Biochemist: Which surface of the target does the binder cover?

Structural biologist: The target is an NlpC/P60 domain-containing protein from Bacillota, possibly just one domain of it. The minibinder lies across a patch of strands and the neighbouring loops and helix, mainly using its third and fourth helices. The structures and binding effects we discuss are all computed, and however believable they seem, none has been measured.

Biochemist: The target sequence is: MGFSKKSWYGIDSYVAPLKAKAWQGRKAHIEAMINQAYKYTGKPWLAGCSSSPAYGVDCSGLVIQGLYAGGISPVPTSSIGHAHPGNEWNSRNLGADKHLKRVAYSQRRRGDLVFYYQPGTHTIWHVAIYLGHNRVIESWPPCVMVAPISNSQRNVNAGIKRPFI

The starting binder is: MSLRERVKEEVKEILKNASKLSKEELKKKYLEAIEQLKKEGGEELKNAEDVAEVMFSILDEFYGNLTPEQVKASALGYFVVEEYLENN

This is the structural model for those sequences.
Amino acid sequence: MGFSKKSWYGIDSYVAPLKAKAWQGRKAHIEAMINQAYKYTGKPWLAGCSSSPAYGVDCSGLVIQGLYAGGISPVPTSSIGHAHPGNEWNSRNLGADKHLKRVAYSQRRRGDLVFYYQPGTHTIWHVAIYLGHNRVIESWPPCVMVAPISNSQRNVNAGIKRPFI
Amino acid sequence: MSLRERVKEEVKEILKNASKLSKEELKKKYLEAIEQLKKEGGEELKNAEDVAEVMFSILDEFYGNLTPEQVKASALGYFVVEEYLENN
């Protein structure tokens, strides 16, 4: 994905460098994704943004940067990345992507993507990276943080997807 | 105070000093907290997973009440515990 787009904030899209070699096992790819996500801790949640760790990301932007570092293209069905509000690849797009294997909640493991419904609906509005031990790393206002997988403001009932089989 | 409460106070102090200490200094303090749990926890904290769960539980208690700098320090704590668990 070399196609550059700017967010609402005038910040260019970013493609995290690949950090796991093809011959390395699944764990190395998972950890590359998670290590990339950790670089964003404390950086602001910015709607429609999928930028470098010098700036910030929204929920799906964090996941996309992790997938880049782990070796998966974050635009499996569209060439439109986080470039424009309303046209950006978002949590619903990731949730609908057939190339990401759906896994039962009870089978969740480190490196999976956790999807959340907006409270009171069945519309996916948030995605996070599962760290194990019922913790996620996520970009959720005001910033990227490690958090419990569930809280009173988010339903953990929109499914789990596994990018690295 | 219980062991858990003493270690929680150590983590609280780490977070209070988030802007004053380097990443390496904060990491060292988290490792000291882990070591304290191992040293004083007896048979109940013999396994790395049990030590890690106590540390995760303590870190979780600060969720929602941290400045951005403290969020970074908290995330570092989770990372240190994850590494400890991976290597033990």

The first mutation is A75Y, in the binder's fourth helix. What does the alanine touch, and how does tyrosine fare?

Structural biologist: A75 rests against the target's Y38 and T41. Computed binding goes down sharply, and the variant has no reliable placement on the target. The helix probably sits too close here to admit a large ring.

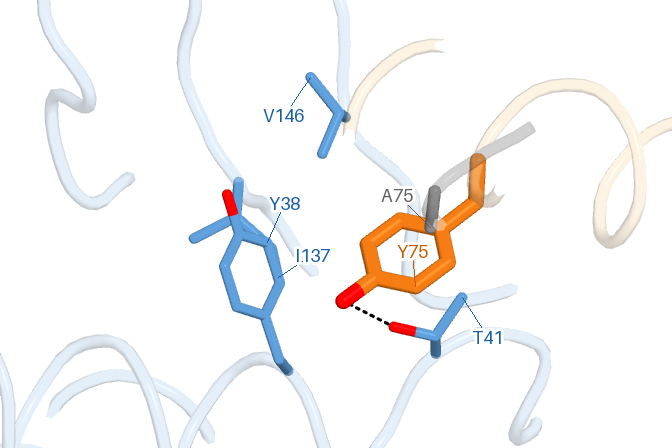
A75Y beside target Y38, T41, I137 and V146, with the old side chain in gray, the new one in orange and target residues in blue. In every panel, a dashed line is a polar contact in that particular model; the text goes by what most predictions agree on, which may be fewer bonds.

Biochemist: What about F56A, in the third helix?

Structural biologist: F56 lies against target H133 and R135, with a backbone hydrogen bond to R135. The predicted effect is negative. Alanine only grazes R135, and binder E53 loses its hydrogen bond to H133. A methyl group seems too small to cover this patch.

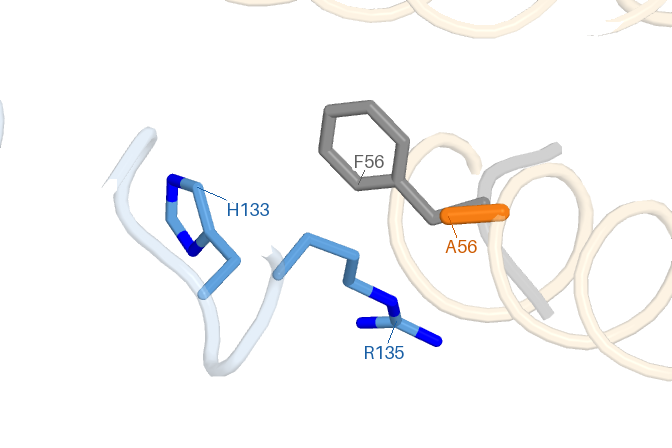
F56A with target H133 and R135.

Biochemist: And F56W, at the same position?

Structural biologist: Replacing the phenyl ring over H133 and R135 with an indole is expected to reduce affinity. Tryptophan reaches both target residues, so the contacts don't explain the loss, though its bulk may fit less comfortably.

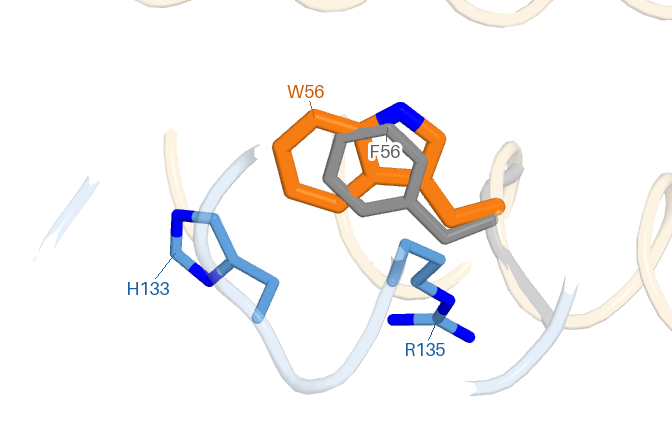
F56W with target H133 and R135.

Biochemist: How does V71T do, in the fourth helix?

Structural biologist: V71 touches target G42, C143 and M145. Computed binding goes up a great deal, making this variant the running best. Threonine keeps C143 and M145 but leaves G42, and binder K72 now meets target T41. The hydrogen bonds from E53 to H133 and from F56 to R135 disappear. Swapping a methyl for a hydroxyl may suit a partly exposed spot, but these contacts don't account for so large a gain.

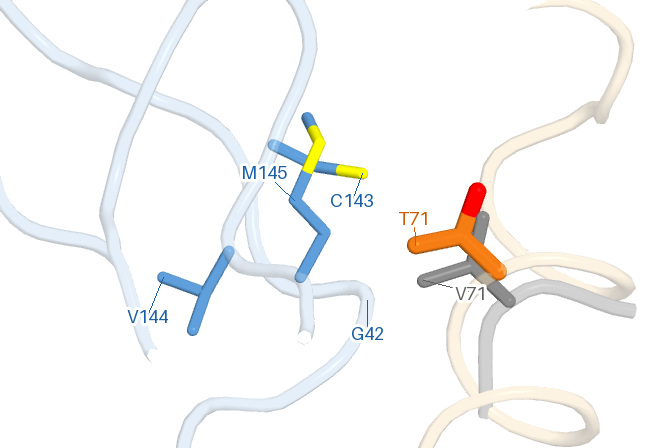
V71T with target G42, C143, V144 and M145.

Biochemist: What happens with Y63S, in the loop between those helices?

Structural biologist: Y63 spreads over target M145, A147, P148 and N151, and hydrogen-bonds to N151. Predicted binding is about the same, so the mutation is not kept. Serine merely brushes A147 and P148, suggesting that the tyrosine's many contacts bring little net benefit.

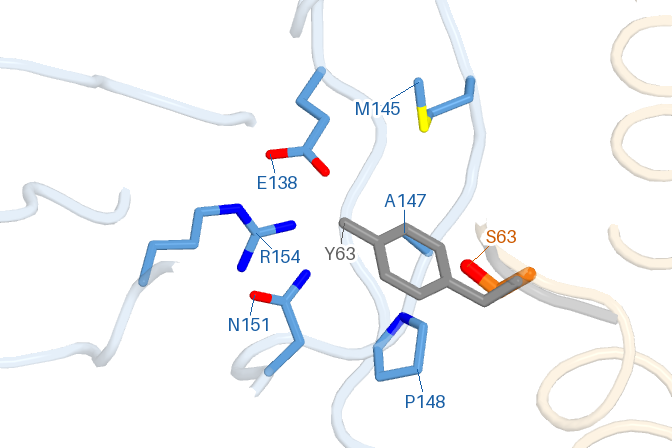
Y63S with target E138, M145, A147, P148, N151 and R154.

Biochemist: And F79K, back in the fourth helix?

Structural biologist: F79 leans on target Y38. The mutation is expected to enhance affinity, and it joins V71T in the running best. Lysine also lies against Y38. Its hydrocarbon stem can plausibly cover the ring while its charged tip stays in water or interacts with the aromatic face.

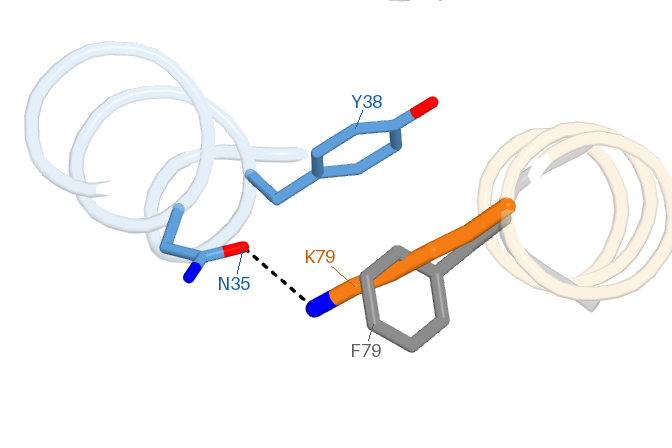
F79K with target N35 and Y38.

Biochemist: What does Y63S do on this new background?

Structural biologist: Here Y63 contacts target M145 and A147 and hydrogen-bonds to N151 and R154. Computed binding again hardly moves, and the tyrosine stays. Serine retains only a faint contact with A147. Those hydrogen bonds may be worth little more than the ones the same groups could make with water.

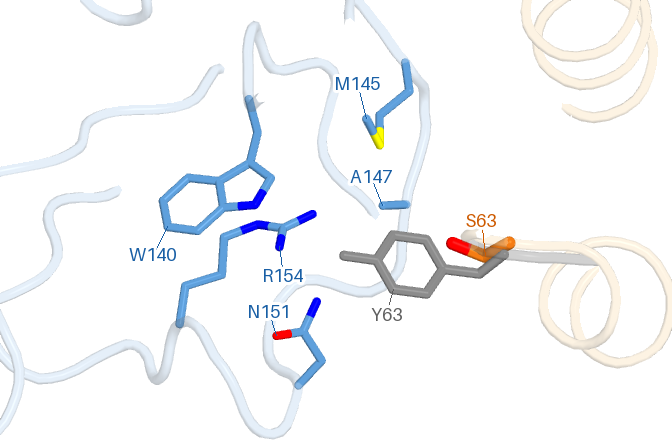
Y63S with target W140, M145, A147, N151 and R154.

Biochemist: How about E10K, a charge reversal in the first helix?

Structural biologist: E10 makes no consistent contact with the target. The predicted effect is neutral, and the running best stands. Lysine doesn't engage the target either, although binder A75 loses touch with Y38. The position is probably too remote for its charge to matter.

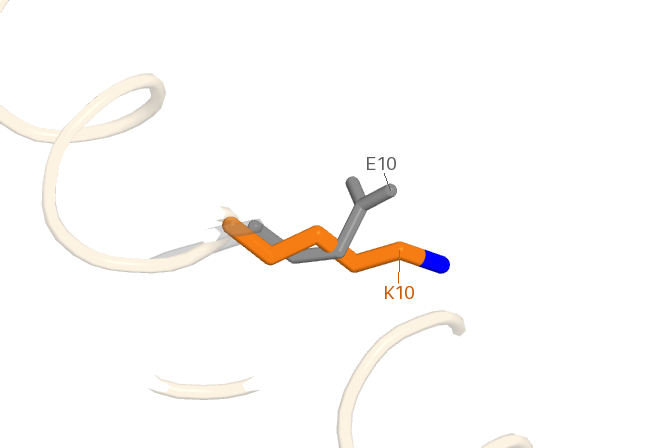
E10K, with no target residue near enough to be drawn.

Biochemist: What comes of Y78L?

Structural biologist: Y78, in the fourth helix, sits against target R135 and V146. The predicted effect is strongly negative, and no trustworthy arrangement of the complex emerges. A flat ring can lie along an arginine while also covering a valine, and the shorter, branched leucine presumably cannot do both jobs.

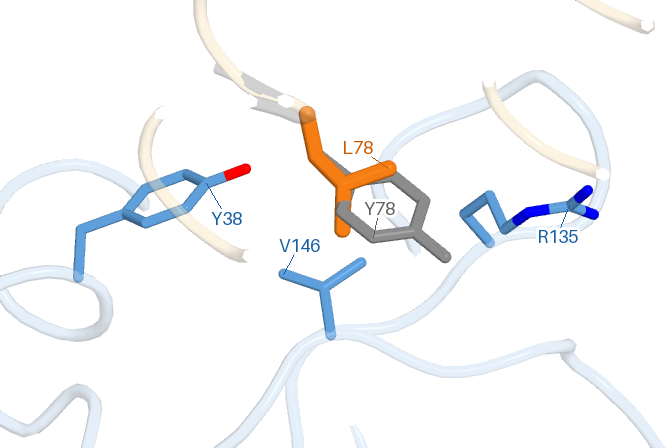
Y78L with target Y38, R135 and V146.

Biochemist: And S74N, one turn earlier in that helix?

Structural biologist: S74 has no lasting contact with the target. Expected affinity is essentially unchanged, so serine remains. Asparagine just reaches target V146, while binder A75 loses its contact with Y38. A polar amide probably has little to gain beside a valine.

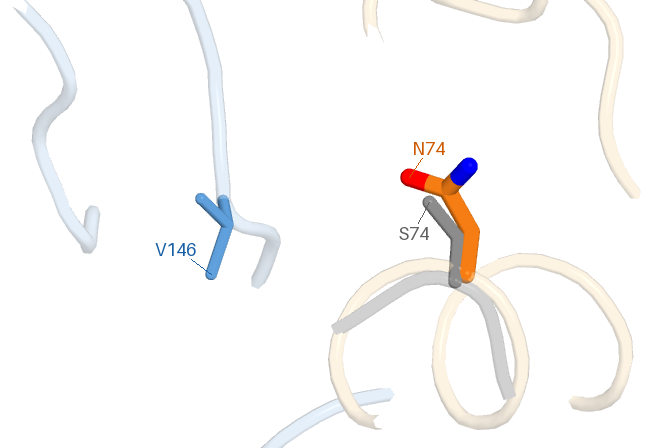
S74N with target V146.

Biochemist: What about E86Q, near the binder's C-terminus?

Structural biologist: E86 forms a salt bridge with target K27. Computed binding holds level, and the mutation is not carried forward. Glutamine gives up the bridge and only skims target R110. An ion pair at the rim is likely well hydrated, which would make it cheap to lose.

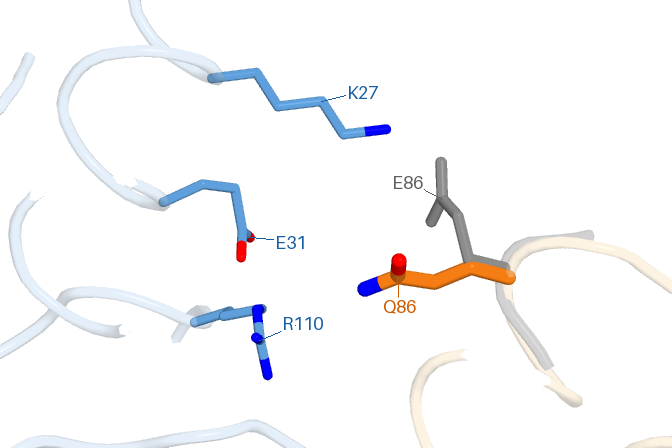
E86Q with target K27, E31 and R110.

Biochemist: How does E82V compare?

Structural biologist: E82, also in the fourth helix, hydrogen-bonds to target Y38 and pairs with R110. The predicted effect is negligible, leaving the running best as it is. Valine makes only glancing contact with R110 and H133. The bridge from E86 to K27 goes too, while binder A75 gains a backbone hydrogen bond to Y38. That may compensate, or the lost polar contacts may simply contribute little.

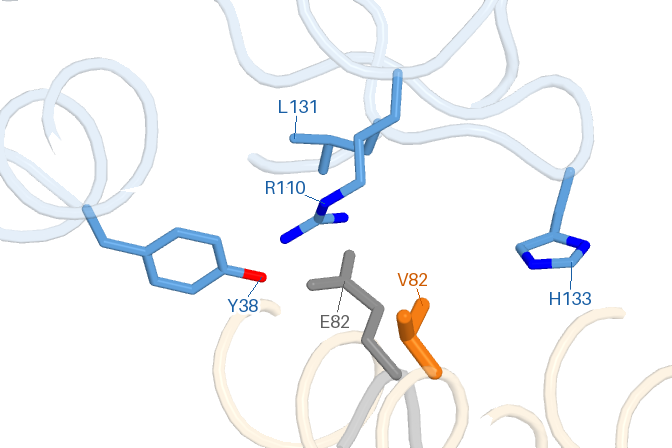
E82V with target Y38, R110, L131 and H133.

Biochemist: What does T71V do, restoring the original residue with K79 in place?

Structural biologist: T71 nestles against target C143 and M145. The reversal is expected to reduce affinity greatly. Valine touches the same pair, though binder A75 loses contact with target V146. Threonine is thus strongly favored in both backgrounds. Its hydroxyl may help seat the helix, but no hydrogen bond from it appears, so the cause remains uncertain.

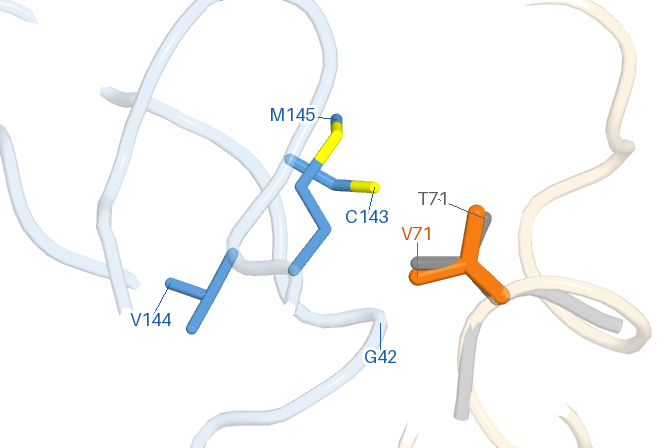
T71V with target G42, C143, V144 and M145.

Biochemist: And D60N, in the third helix?

Structural biologist: D60 makes a salt bridge with target R135 and touches P148. Computed binding goes down steeply, and the binder shifts on the target. Asparagine now meets M145 and hydrogen-bonds to the backbone of V146. Binder F56 leaves H133 and gains V146, while Y63 trades A147 and N151 for G42 and P142. Since the two side chains are nearly the same size, the charge pairing with R135 probably holds the binder in register.

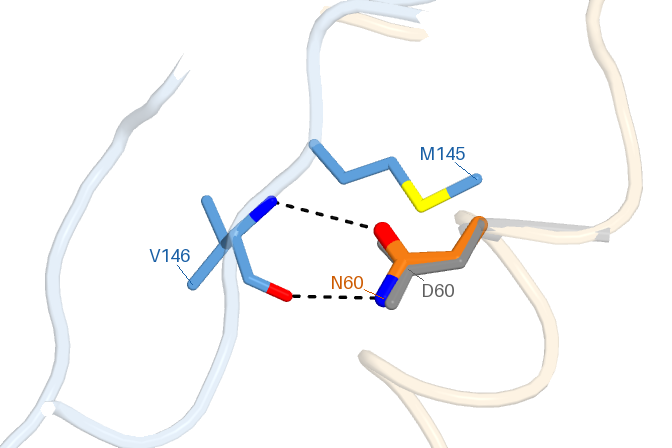
D60N with target M145 and V146, the old binder superimposed on the new pose.

Biochemist: What is the result for L85F?

Structural biologist: L85, late in the fourth helix, rests on target H133. The predicted effect is negative. Phenylalanine still touches H133, and the hydrogen bonds from E53 to H133 and from F56 to R135 return. However, A75 parts from Y38 and E86 from K27. The larger ring may nudge the helix away from its preferred seat.

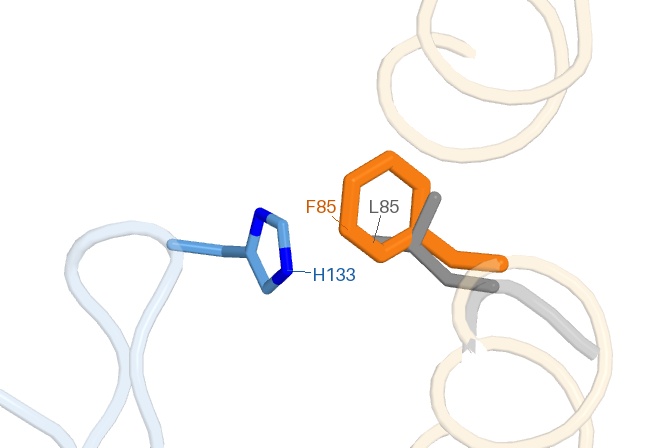
L85F with target H133.

Biochemist: How about F56L?

Structural biologist: In the running best, F56 still covers target H133 and R135. Computed binding stays about level, and phenylalanine is retained. Leucine contacts both residues. Taken with the earlier alanine and tryptophan variants, this suggests that the site needs a hydrophobic group of moderate size, aromatic or not.

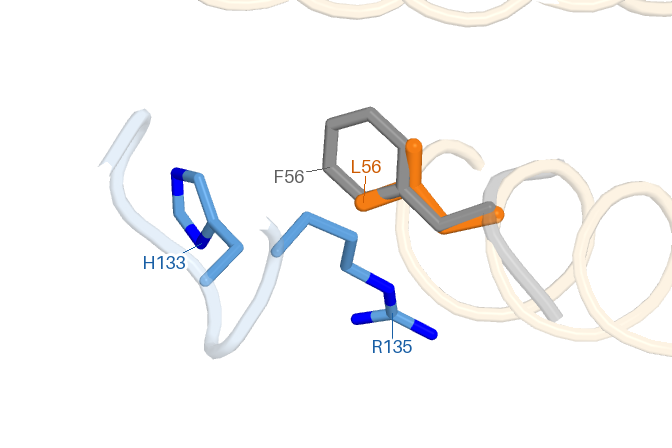
F56L with target H133 and R135.

Biochemist: What happens with K79E?

Structural biologist: K79 lies along target Y38. Reversing its charge is expected to reduce affinity, so lysine stays. Glutamate touches Y38 as well, but it has a shorter hydrocarbon stem, and a carboxylate is a poorer partner for an aromatic face. Either difference could explain why lysine is preferred.

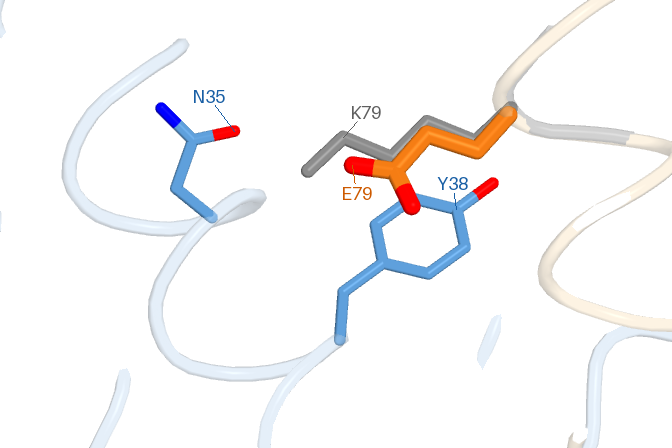
K79E with target N35 and Y38.

Biochemist: And Y63V?

Structural biologist: Y63 is still against target M145 and A147, with hydrogen bonds to N151 and R154. Computed binding goes up, and this variant becomes the running best. Valine's only contact is with A147. A compact hydrophobic group may fit that spot more snugly than serine, without the cost of accommodating a large ring and its hydroxyl.

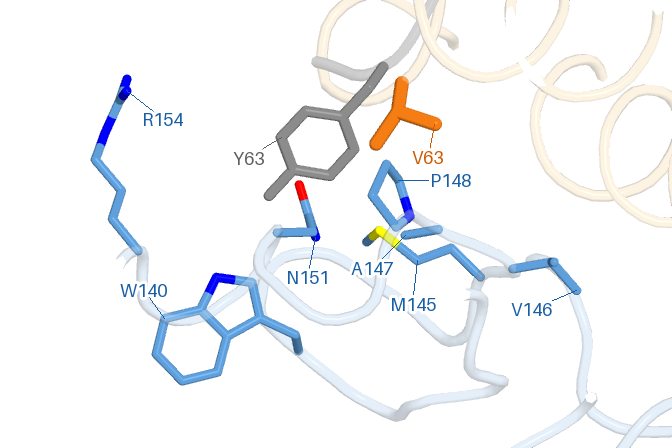
Y63V with target W140, M145, V146, A147, P148, N151 and R154.

Biochemist: Which design is best overall?

Structural biologist: The one carrying Y63V+V71T+F79K. Its predicted binding is far stronger than that of the starting binder, and its interface is modelled with confidence.

Its sequence is: MSLRERVKEEVKEILKNASKLSKEELKKKYLEAIEQLKKEGGEELKNAEDVAEVMFSILDEFVGNLTPEQTKASALGYKVVEEYLENN

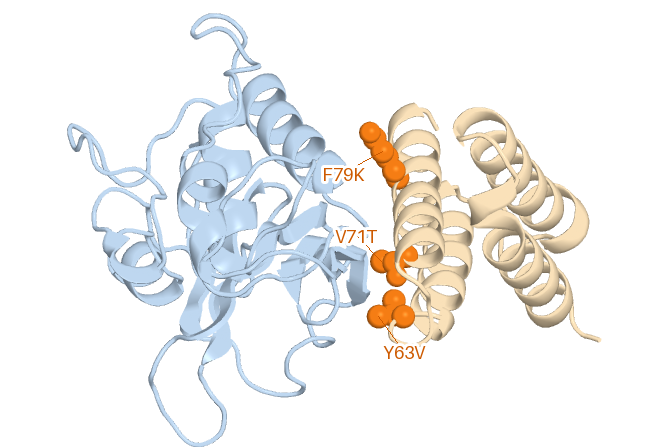
The final complex, with the target in pale blue, the binder in pale orange and the side chains that differ from the start as orange spheres.

Biochemist: So what does this target want from a binder?

Structural biologist: The predictions favor a core built around target R135, with aspartate at binder position 60 to pair with it and tyrosine at 78 to span it and V146. Position 56 suits phenylalanine or leucine over H133 and R135. They also favor threonine at 71 against C143 and M145, a small residue like alanine at 75, lysine at 79 along Y38, valine at 63 on A147 and leucine at 85 on H133.

The salt bridges from binder positions 82 and 86 appear dispensable, and the changes at 10 and 74 make little predicted difference. The choices to avoid are a neutral amide at 60, leucine at 78, valine at 71, glutamate at 79, alanine or tryptophan at 56, and bulky rings at 75 or 85. On this surface, a side chain of suitable size and charge seems to matter more than a long tally of contacts.